Redesigning a nanobody against a HigA antidote protein

The starting design is a 121-residue nanobody set against a HigA family addiction module antidote protein from Burkholderiales. Both the complexes and the binding outcomes described here are computed predictions, not measurements.

Target sequence: MITMHPGEYLQVSYMEPHGLTQKDLAASLGVSTAAVSRLLAGKSDLSPEMAVRLQLVFGRSAESWMSMQTSHSLALAKAALDPASVRPIFLGEKDAA

Starting design: EVQLVESGGGTVQPGGSLRLSCEVSGTIRSINAMGWDRQAPGKQRELVATITSRGRIYYADSVKGRFAISRDKDKNTVYLEMNNLKPEDTAVYYCDVVVTYARTGLIRDSWGQGTQVTVSS

Predicted complex (target, then binder):
């Protein structure tokens, strides 16, 4: 199951109900409109710095934003990784010599 | 101007169930999303589950299949049904809602005081 990208959550929970523009959001966050656009489209990860900026603008904790990003990134990584491509490290038995 | 009343926490044995609820009141234009964060001792706050005004639901991977979020739109209330509880679910659970305030149009999260959930053998 694919978890929601934090940019999608931001779009549907904060922006869409009231027509908040990307330009106004970028101004409030103190970042470029391009950075906002990539985040909202799911084309960039939500950084810890952005998480702090979002906390200051909206109130949701930076840790909560980062938990969303982590869940999304891990879901993608798990789906892409072949488990057979990695192996446990075995150091052998310890001798009582 | 926004009030959140949380209830339903407590102490249960592993495998037990609890149902959290959070009722939102106050002078608001809309409730955009409702959900639950948690913070265990010595850990960082994490999003547990959320439901948007359009009905989209998100769960943290650690609770998928065990927790269920729902809302009652008529009562501005969100619920979290927690089943098959494990010791690692022990935390303070915070109701967190994204609201748009009636007069200003300000969009901000509002959160409750938290309710303790303890899972112990």
């Amino acid at each position: 199951m694919i978890t929601m990208h934090p940019g999608e959550y931001l779009q549907v929970s904060y922006m869409e109900p009231h027509g908040l523009t990307q330009k106004d959001l970028a101004a409030s966050l103190g970042v470029s409109t391009a950075a906002v656009s990539r985040l909202l489209a799911g084309k960039s990860d939500l950084s810890p710095e952005m998480a702090v900026r979002l906390q200051l603008v909206f109130g949701r904790s930076a840790e909560s934003w980062m938990s969303m990003q982590t869940s999304h990134s891990l879901a993608l990584a798990k789906a892409a990784l072949d488990p057979a491509s990695v192996r446990p490290i075995f150091l052998g038995e310890k001798d009582a010599a | 101007e926004v009030q959140l009343v949380e209830s339903g926490g407590g102490t249960v044995q592993p495998g037990g169930s609890l149902r959290l609820s959070c009722e939102v009141s106050g002078t608001i234009r809309s409730i955009n999303a409702m959900g639950w964060d948690r913070q265990a001792p010595g850990k960082q706050r994490e999003l547990v589950a959320t439901i948007t005004s359009r009905g989209r639901i998100y769960y943290a991977d650690s609770v998928k299949g065990r927790f269920a979020i729902s809302r009652d739109k008529d009562k501005n209330t969100v619920y979290l049904e927690m089943n098959n509880l494990k010791p690692e679910d022990t935390a303070v659970y915070y109701c967190d809602v994204v609201v748009t305030y009636a007069r200003t149009g300000l969009i901000r999260d509002s959160w409750g005081q938290g309710t303790q959930v303890t899972v112990s053998s």

Numbering runs sequentially along each chain, not by an antibody scheme. The binder's CDR1 loop meets target S13, P17 and H18. CDR2 lies across the target's N-terminal stretch and reaches M68 and S71, while CDR3 covers target Y14, H18 and V57 through R60. The framework adds contacts around target S64 and S67. Each variant is made from the best design so far, called the working design, and compared with it.

1. Problem: Binder R56 touches target M4 and forms a salt bridge with E8, Y58 meets target T3 and M68 and hydrogen bonds to S71, and V98 rests on target Y14. What do R56→S, Y58→F and V98→P do together? Solution: Predicted affinity increases, and this becomes the working design. S56 keeps target M4 and hydrogen bonds to E8, F58 lies against target S67, M68 and S71, and P98 stays on target Y14. Binder N32 gains target V12, while binder D37 loses target R60 and S64. The fit may be closer overall, but no single substitution can take the credit.

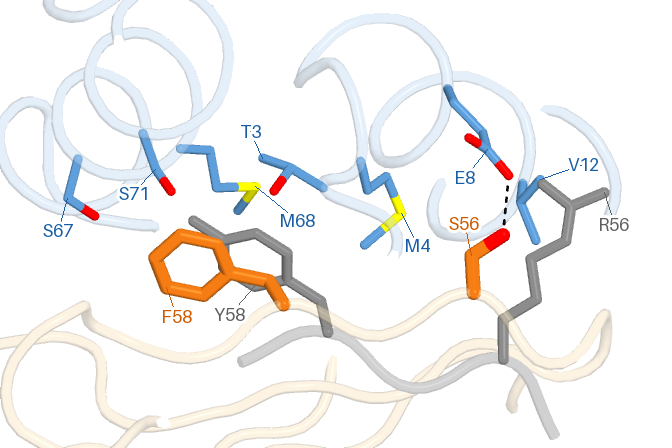
Binder Y58→F and R56→S near target M4, E8, M68 and S71, with old side chains gray, new ones orange and target residues blue. Here and below, any dashes link polar atoms that lie close in one sampled model; the description keeps to bonds found in a majority of the models.

2. Problem: Binder T50 sits against target Y9. How does T50→V fare? Solution: It comes out behind in the prediction. Valine is similar in size and still meets Y9, so threonine's hydroxyl may suit this spot, although the contacts do not show why.

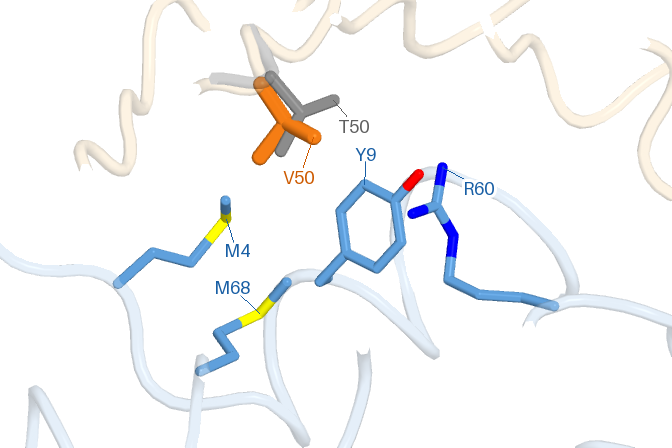
Binder T50→V with target M4, Y9, R60 and M68.

3. Problem: Binder S53 grazes target V12, and R54 touches V12 and forms a salt bridge with target E16. What follows from S53→G with R54→K? Solution: Predicted binding is much weaker. Lysine keeps both contacts, but glycine makes no lasting one, and binder N32 loses target V12. Glycine may loosen CDR2, though lysine could share the blame.

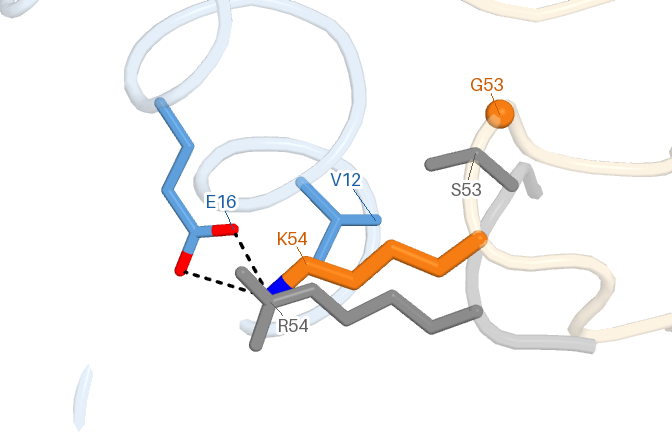
Binder R54→K and S53→G beside target V12 and E16.

4. Problem: Binder L106 has no lasting target contact, while D109 hydrogen bonds to target Y14 and the target F58 backbone and pairs with R60's charge. What happens with L106→A and D109→Q? Solution: The pair is predicted to strengthen binding and is carried forward. Q109 gives up the salt bridge but still touches R60, keeps both hydrogen bonds and adds one to target Y9. A longer, neutral amide plausibly suits the two tyrosines, though its effect is not separated from the alanine's.

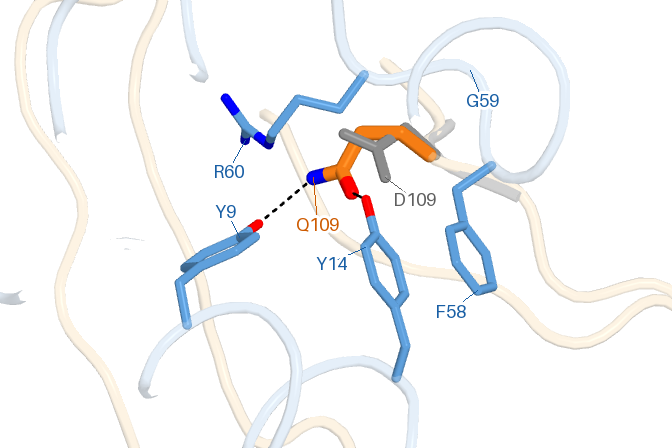
Binder D109→Q among target Y9, Y14, F58 and R60.

5. Problem: Binder R29 leans on target H18. Does R29→A change anything? Solution: Predicted affinity is about the same, and the working design keeps arginine. Alanine only brushes target P17 and H18, suggesting that the long side chain contributes little.

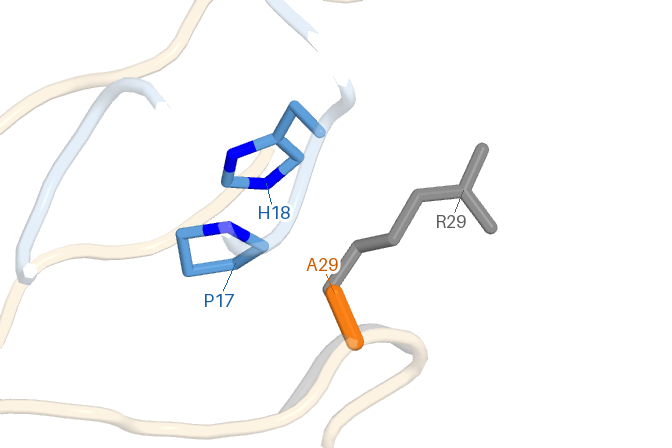
Binder R29→A near target P17 and H18.

6. Problem: Binder I107 nestles among target Y14, H18 and F58. What does I107→T do? Solution: Predicted affinity decreases. Threonine gains hydrogen bonds to H18 but loses target F58, and binder T100 loses its own hydrogen bond to H18. This aromatic patch seems to prefer a larger, nonpolar partner.

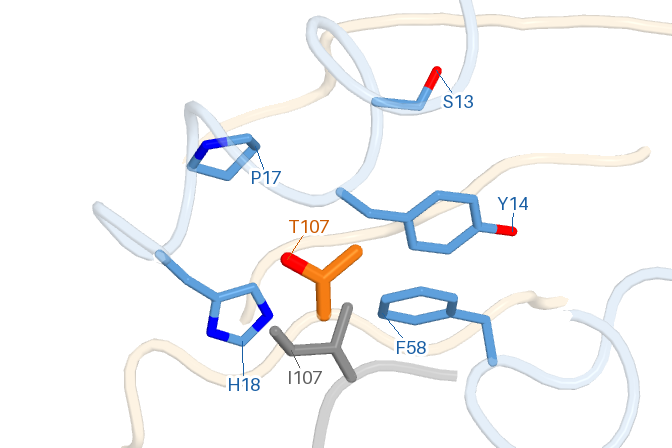
Binder I107→T with target Y14, H18 and F58.

7. Problem: Binder S56 contacts target M4 and E8, binder F58 covers target S67, M68 and S71, and I107 occupies the aromatic patch. How do S56→I, F58→N and I107→M fare? Solution: The variant falls far behind in the prediction. It cannot be placed reliably on the target, so its contacts are unknown. Removing both a hydroxyl and an aromatic ring from CDR2 may be costly, but the methionine could matter too.

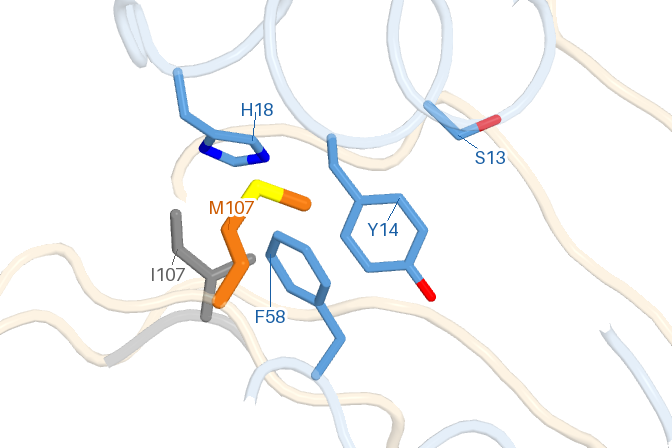
Binder I107→M with target S13, Y14, H18 and F58.

8. Problem: Binder T52 touches target M4 and V12, and S56 touches M4 and hydrogen bonds to target E8. What comes of T52→L with S56→Y? Solution: Predicted binding is weaker. Leucine adds target E8 and Y9, and tyrosine reaches target I2, but the hydrogen bond to E8 disappears. Broader contact may not repay crowding a charged group and removing its polar partner.

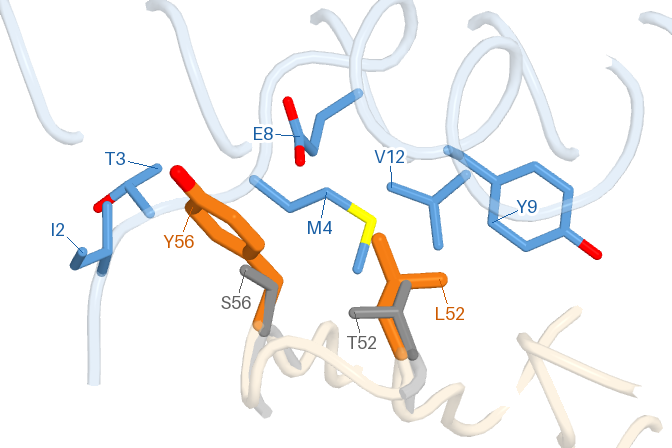
Binder T52→L and S56→Y near target I2, M4, E8, Y9 and V12.

9. Problem: Binder T52 meets target M4 and V12, I57 skims target T3 and M4, and P98 lies against target S13 and Y14. What about T52→D, I57→V and P98→R? Solution: Predicted affinity decreases sharply, and no dependable arrangement of the complex emerges. Two new charges at sites lined by uncharged residues are a plausible cause, since charged groups resist leaving water.

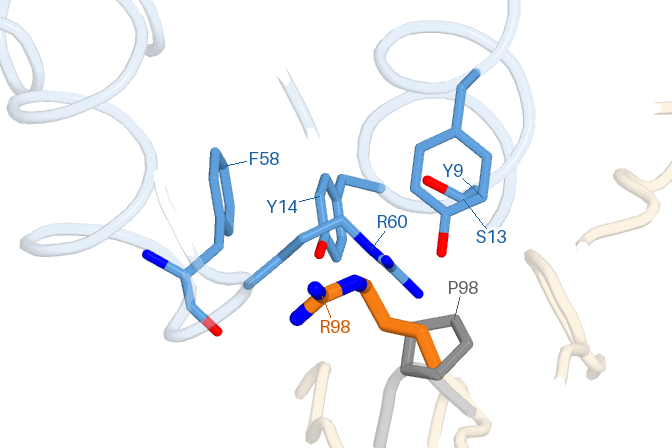
Binder P98→R, laid onto the earlier design's pose, near target Y9, S13 and Y14.

10. Problem: Binder A33 touches target Y9 and S13, and P98 touches target S13 and Y14. Binder R108 rests on target F58 and hydrogen bonds to the backbone of target L56 and V57. What do A33→V, P98→S and R108→M do? Solution: They are predicted to weaken binding greatly, leaving the binder's placement uncertain. Valine adds bulk, serine frees the backbone and methionine cannot replace arginine's hydrogen bonds; any of these could contribute.

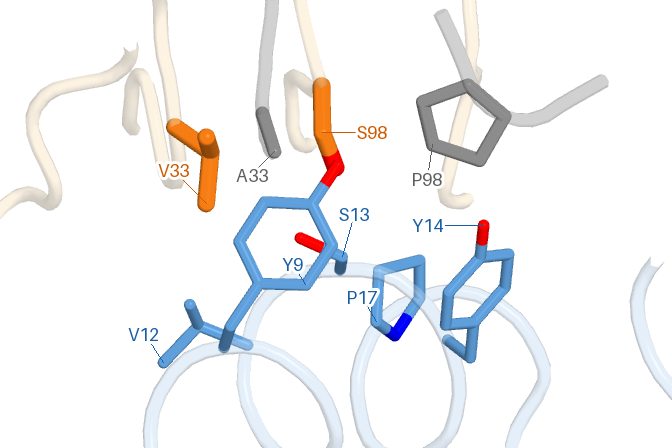
Binder A33→V and P98→S beside target Y9, S13 and Y14.

11. Problem: Binder D96 forms a salt bridge with target R60. How does D96→L compare? Solution: It comes out behind in the prediction. Leucine only grazes target Y9 and R60, and binder A33 and Q109 both lose Y9. Binder D37 picks up a salt bridge to R60, but apparently cannot stand in for the acid at 96.

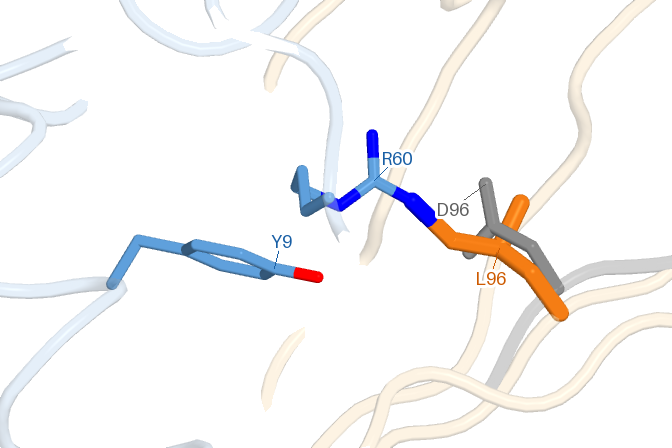
Binder D96→L with target Y9 and R60.

12. Problem: Binder T100 touches and hydrogen bonds to target H18. What is the effect of T100→S? Solution: Predicted binding is essentially unchanged, and threonine stays. Serine preserves both interactions, so the methyl group appears dispensable.

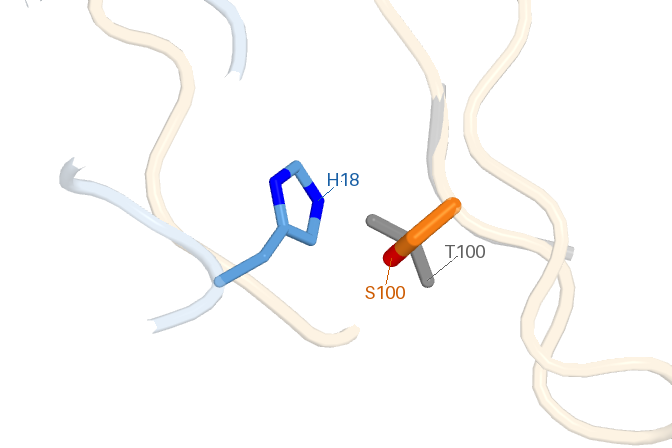
Binder T100→S beside target H18.

13. Problem: Binder S53 makes only glancing contact with target V12. What does S53→T bring? Solution: The two designs are roughly level in the prediction, so serine remains. Threonine's contact with V12 is just as faint, which probably explains the tie.

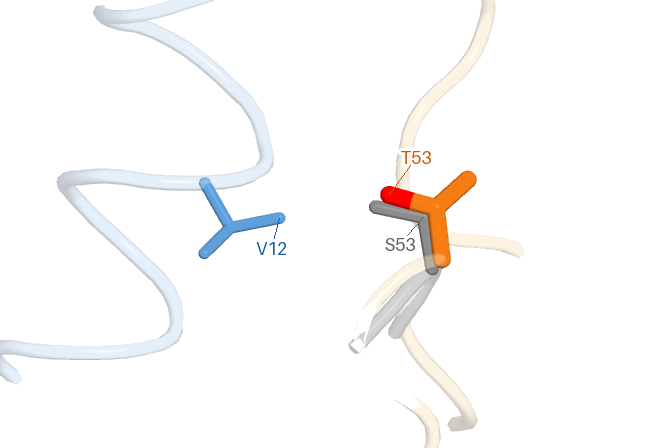
Binder S53→T beside target V12.

14. Problem: Binder T50 meets target Y9, and S56 touches target M4 and hydrogen bonds to E8. How do T50→V and S56→Y behave together? Solution: Predicted affinity decreases. Valine adds target M4, tyrosine touches E8 without a hydrogen bond, and binder T52 loses M4. T50→V already fell behind alone, so tyrosine's share is unclear, although both variants carrying it lose the E8 bond.

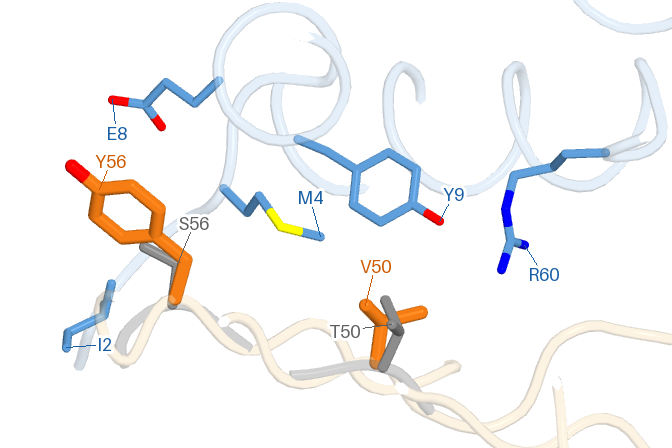
Binder S56→Y and T50→V near target M4, E8 and Y9.

15. Problem: Binder R29 touches target H18, while Q109 hydrogen bonds to target Y9, Y14 and the F58 backbone and lies against R60. What happens with R29→L and Q109→Y? Solution: The pair is predicted to weaken binding. Leucine just brushes target P17, tyrosine keeps none of those hydrogen bonds, and binder T100 loses H18. Since alanine was tolerated at 29, the bulky ring at 109 is the likelier cause.

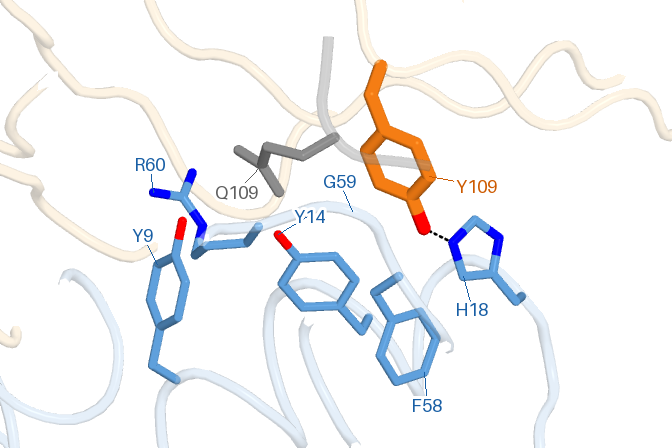
Binder Q109→Y among target Y9, Y14, F58 and R60.

16. Problem: Binder F58 lies along target S67, M68 and S71. How does F58→D fare? Solution: Predicted binding is far weaker. Aspartate touches M68 and hydrogen bonds to S71, but binder L47 loses M68 and binder T50 loses target Y9. The surface around this methionine probably needs a broad nonpolar cover, which also fits the variant containing F58→N.

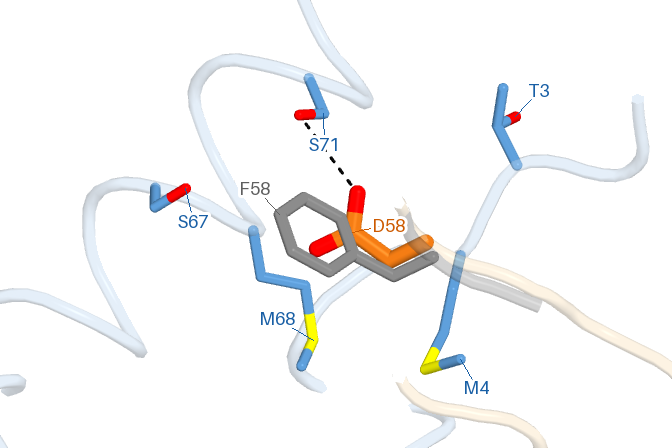
Binder F58→D with target S67, M68 and S71.

17. Problem: Binder T100 hydrogen bonds to target H18, and R108 holds the backbone of target L56 and V57 while touching target F58. What do T100→R and R108→K change? Solution: Predicted affinity holds about steady, and neither is adopted. R100 touches H18 without the hydrogen bond, K108 keeps V57 and F58, and binder Q109 loses its bond to target Y9. Some individual hydrogen bonds thus seem expendable.

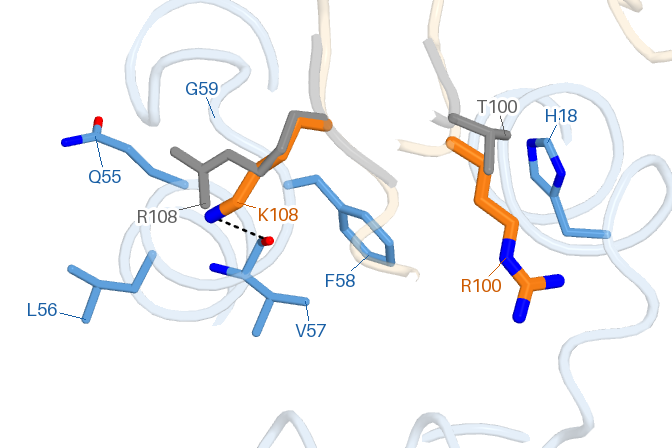
Binder R108→K and T100→R near target H18, L56, V57 and F58.

18. Problem: Binder I57 skims target T3 and M4. What does I57→W do? Solution: It comes out ahead in the prediction and joins the working design. W57 lies against target I2 and T3, and its backbone hydrogen bonds to T3 and to the backbone of M4. The large ring likely helps settle the target's N-terminal stretch alongside CDR2.

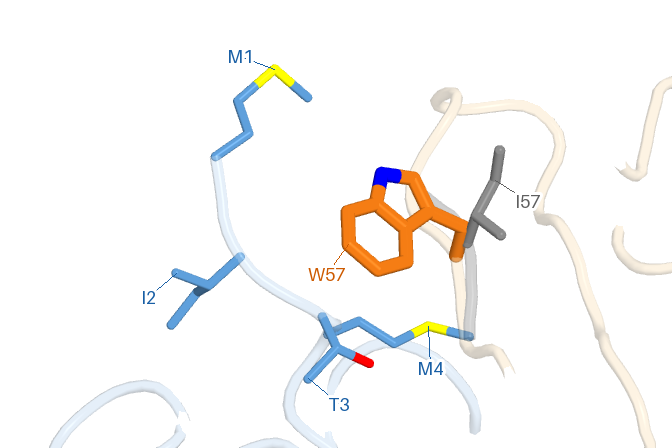
Binder I57→W beside target M1, I2, T3 and M4.

That last variant is the best overall, with predicted binding far stronger than the starting design's and a confidently modeled interface. It carries R56→S, I57→W, Y58→F, V98→P, L106→A and D109→Q.

Final design: EVQLVESGGGTVQPGGSLRLSCEVSGTIRSINAMGWDRQAPGKQRELVATITSRGSWFYADSVKGRFAISRDKDKNTVYLEMNNLKPEDTAVYYCDVPVTYARTGAIRQSWGQGTQVTVSS

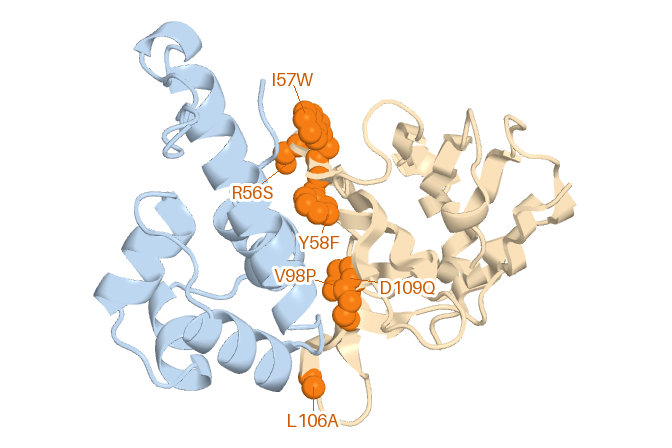
The final complex, with the target pale blue, the binder pale orange and side chains that differ from the start as orange spheres.

In the binder's CDR2, the predictions favor two aromatic side chains: tryptophan at 57 for the target's N-terminus, the only gain traced to a single substitution, and phenylalanine at 58 over target M68. Around them they favor small polar residues, with threonines at 50 and 52 and a serine at 56 that hydrogen bonds to target E8.

In CDR3, they favor an acid at 96 for target R60, a nonpolar isoleucine at 107 for the target's aromatic patch and, on evidence from combined substitutions, proline at 98 and glutamine at 109 beside target Y14. Binder positions 29 and 100 look tolerant, and 108 accepts arginine or lysine.

The predictions argue against a small polar or charged residue at binder 58, valine at 50, leucine at 96 and threonine at 107. Less certainly, because these came in groups, they also disfavor bulk at 52, 56 or 109, new charges at 52 and 98, and glycine at 53 paired with lysine at 54.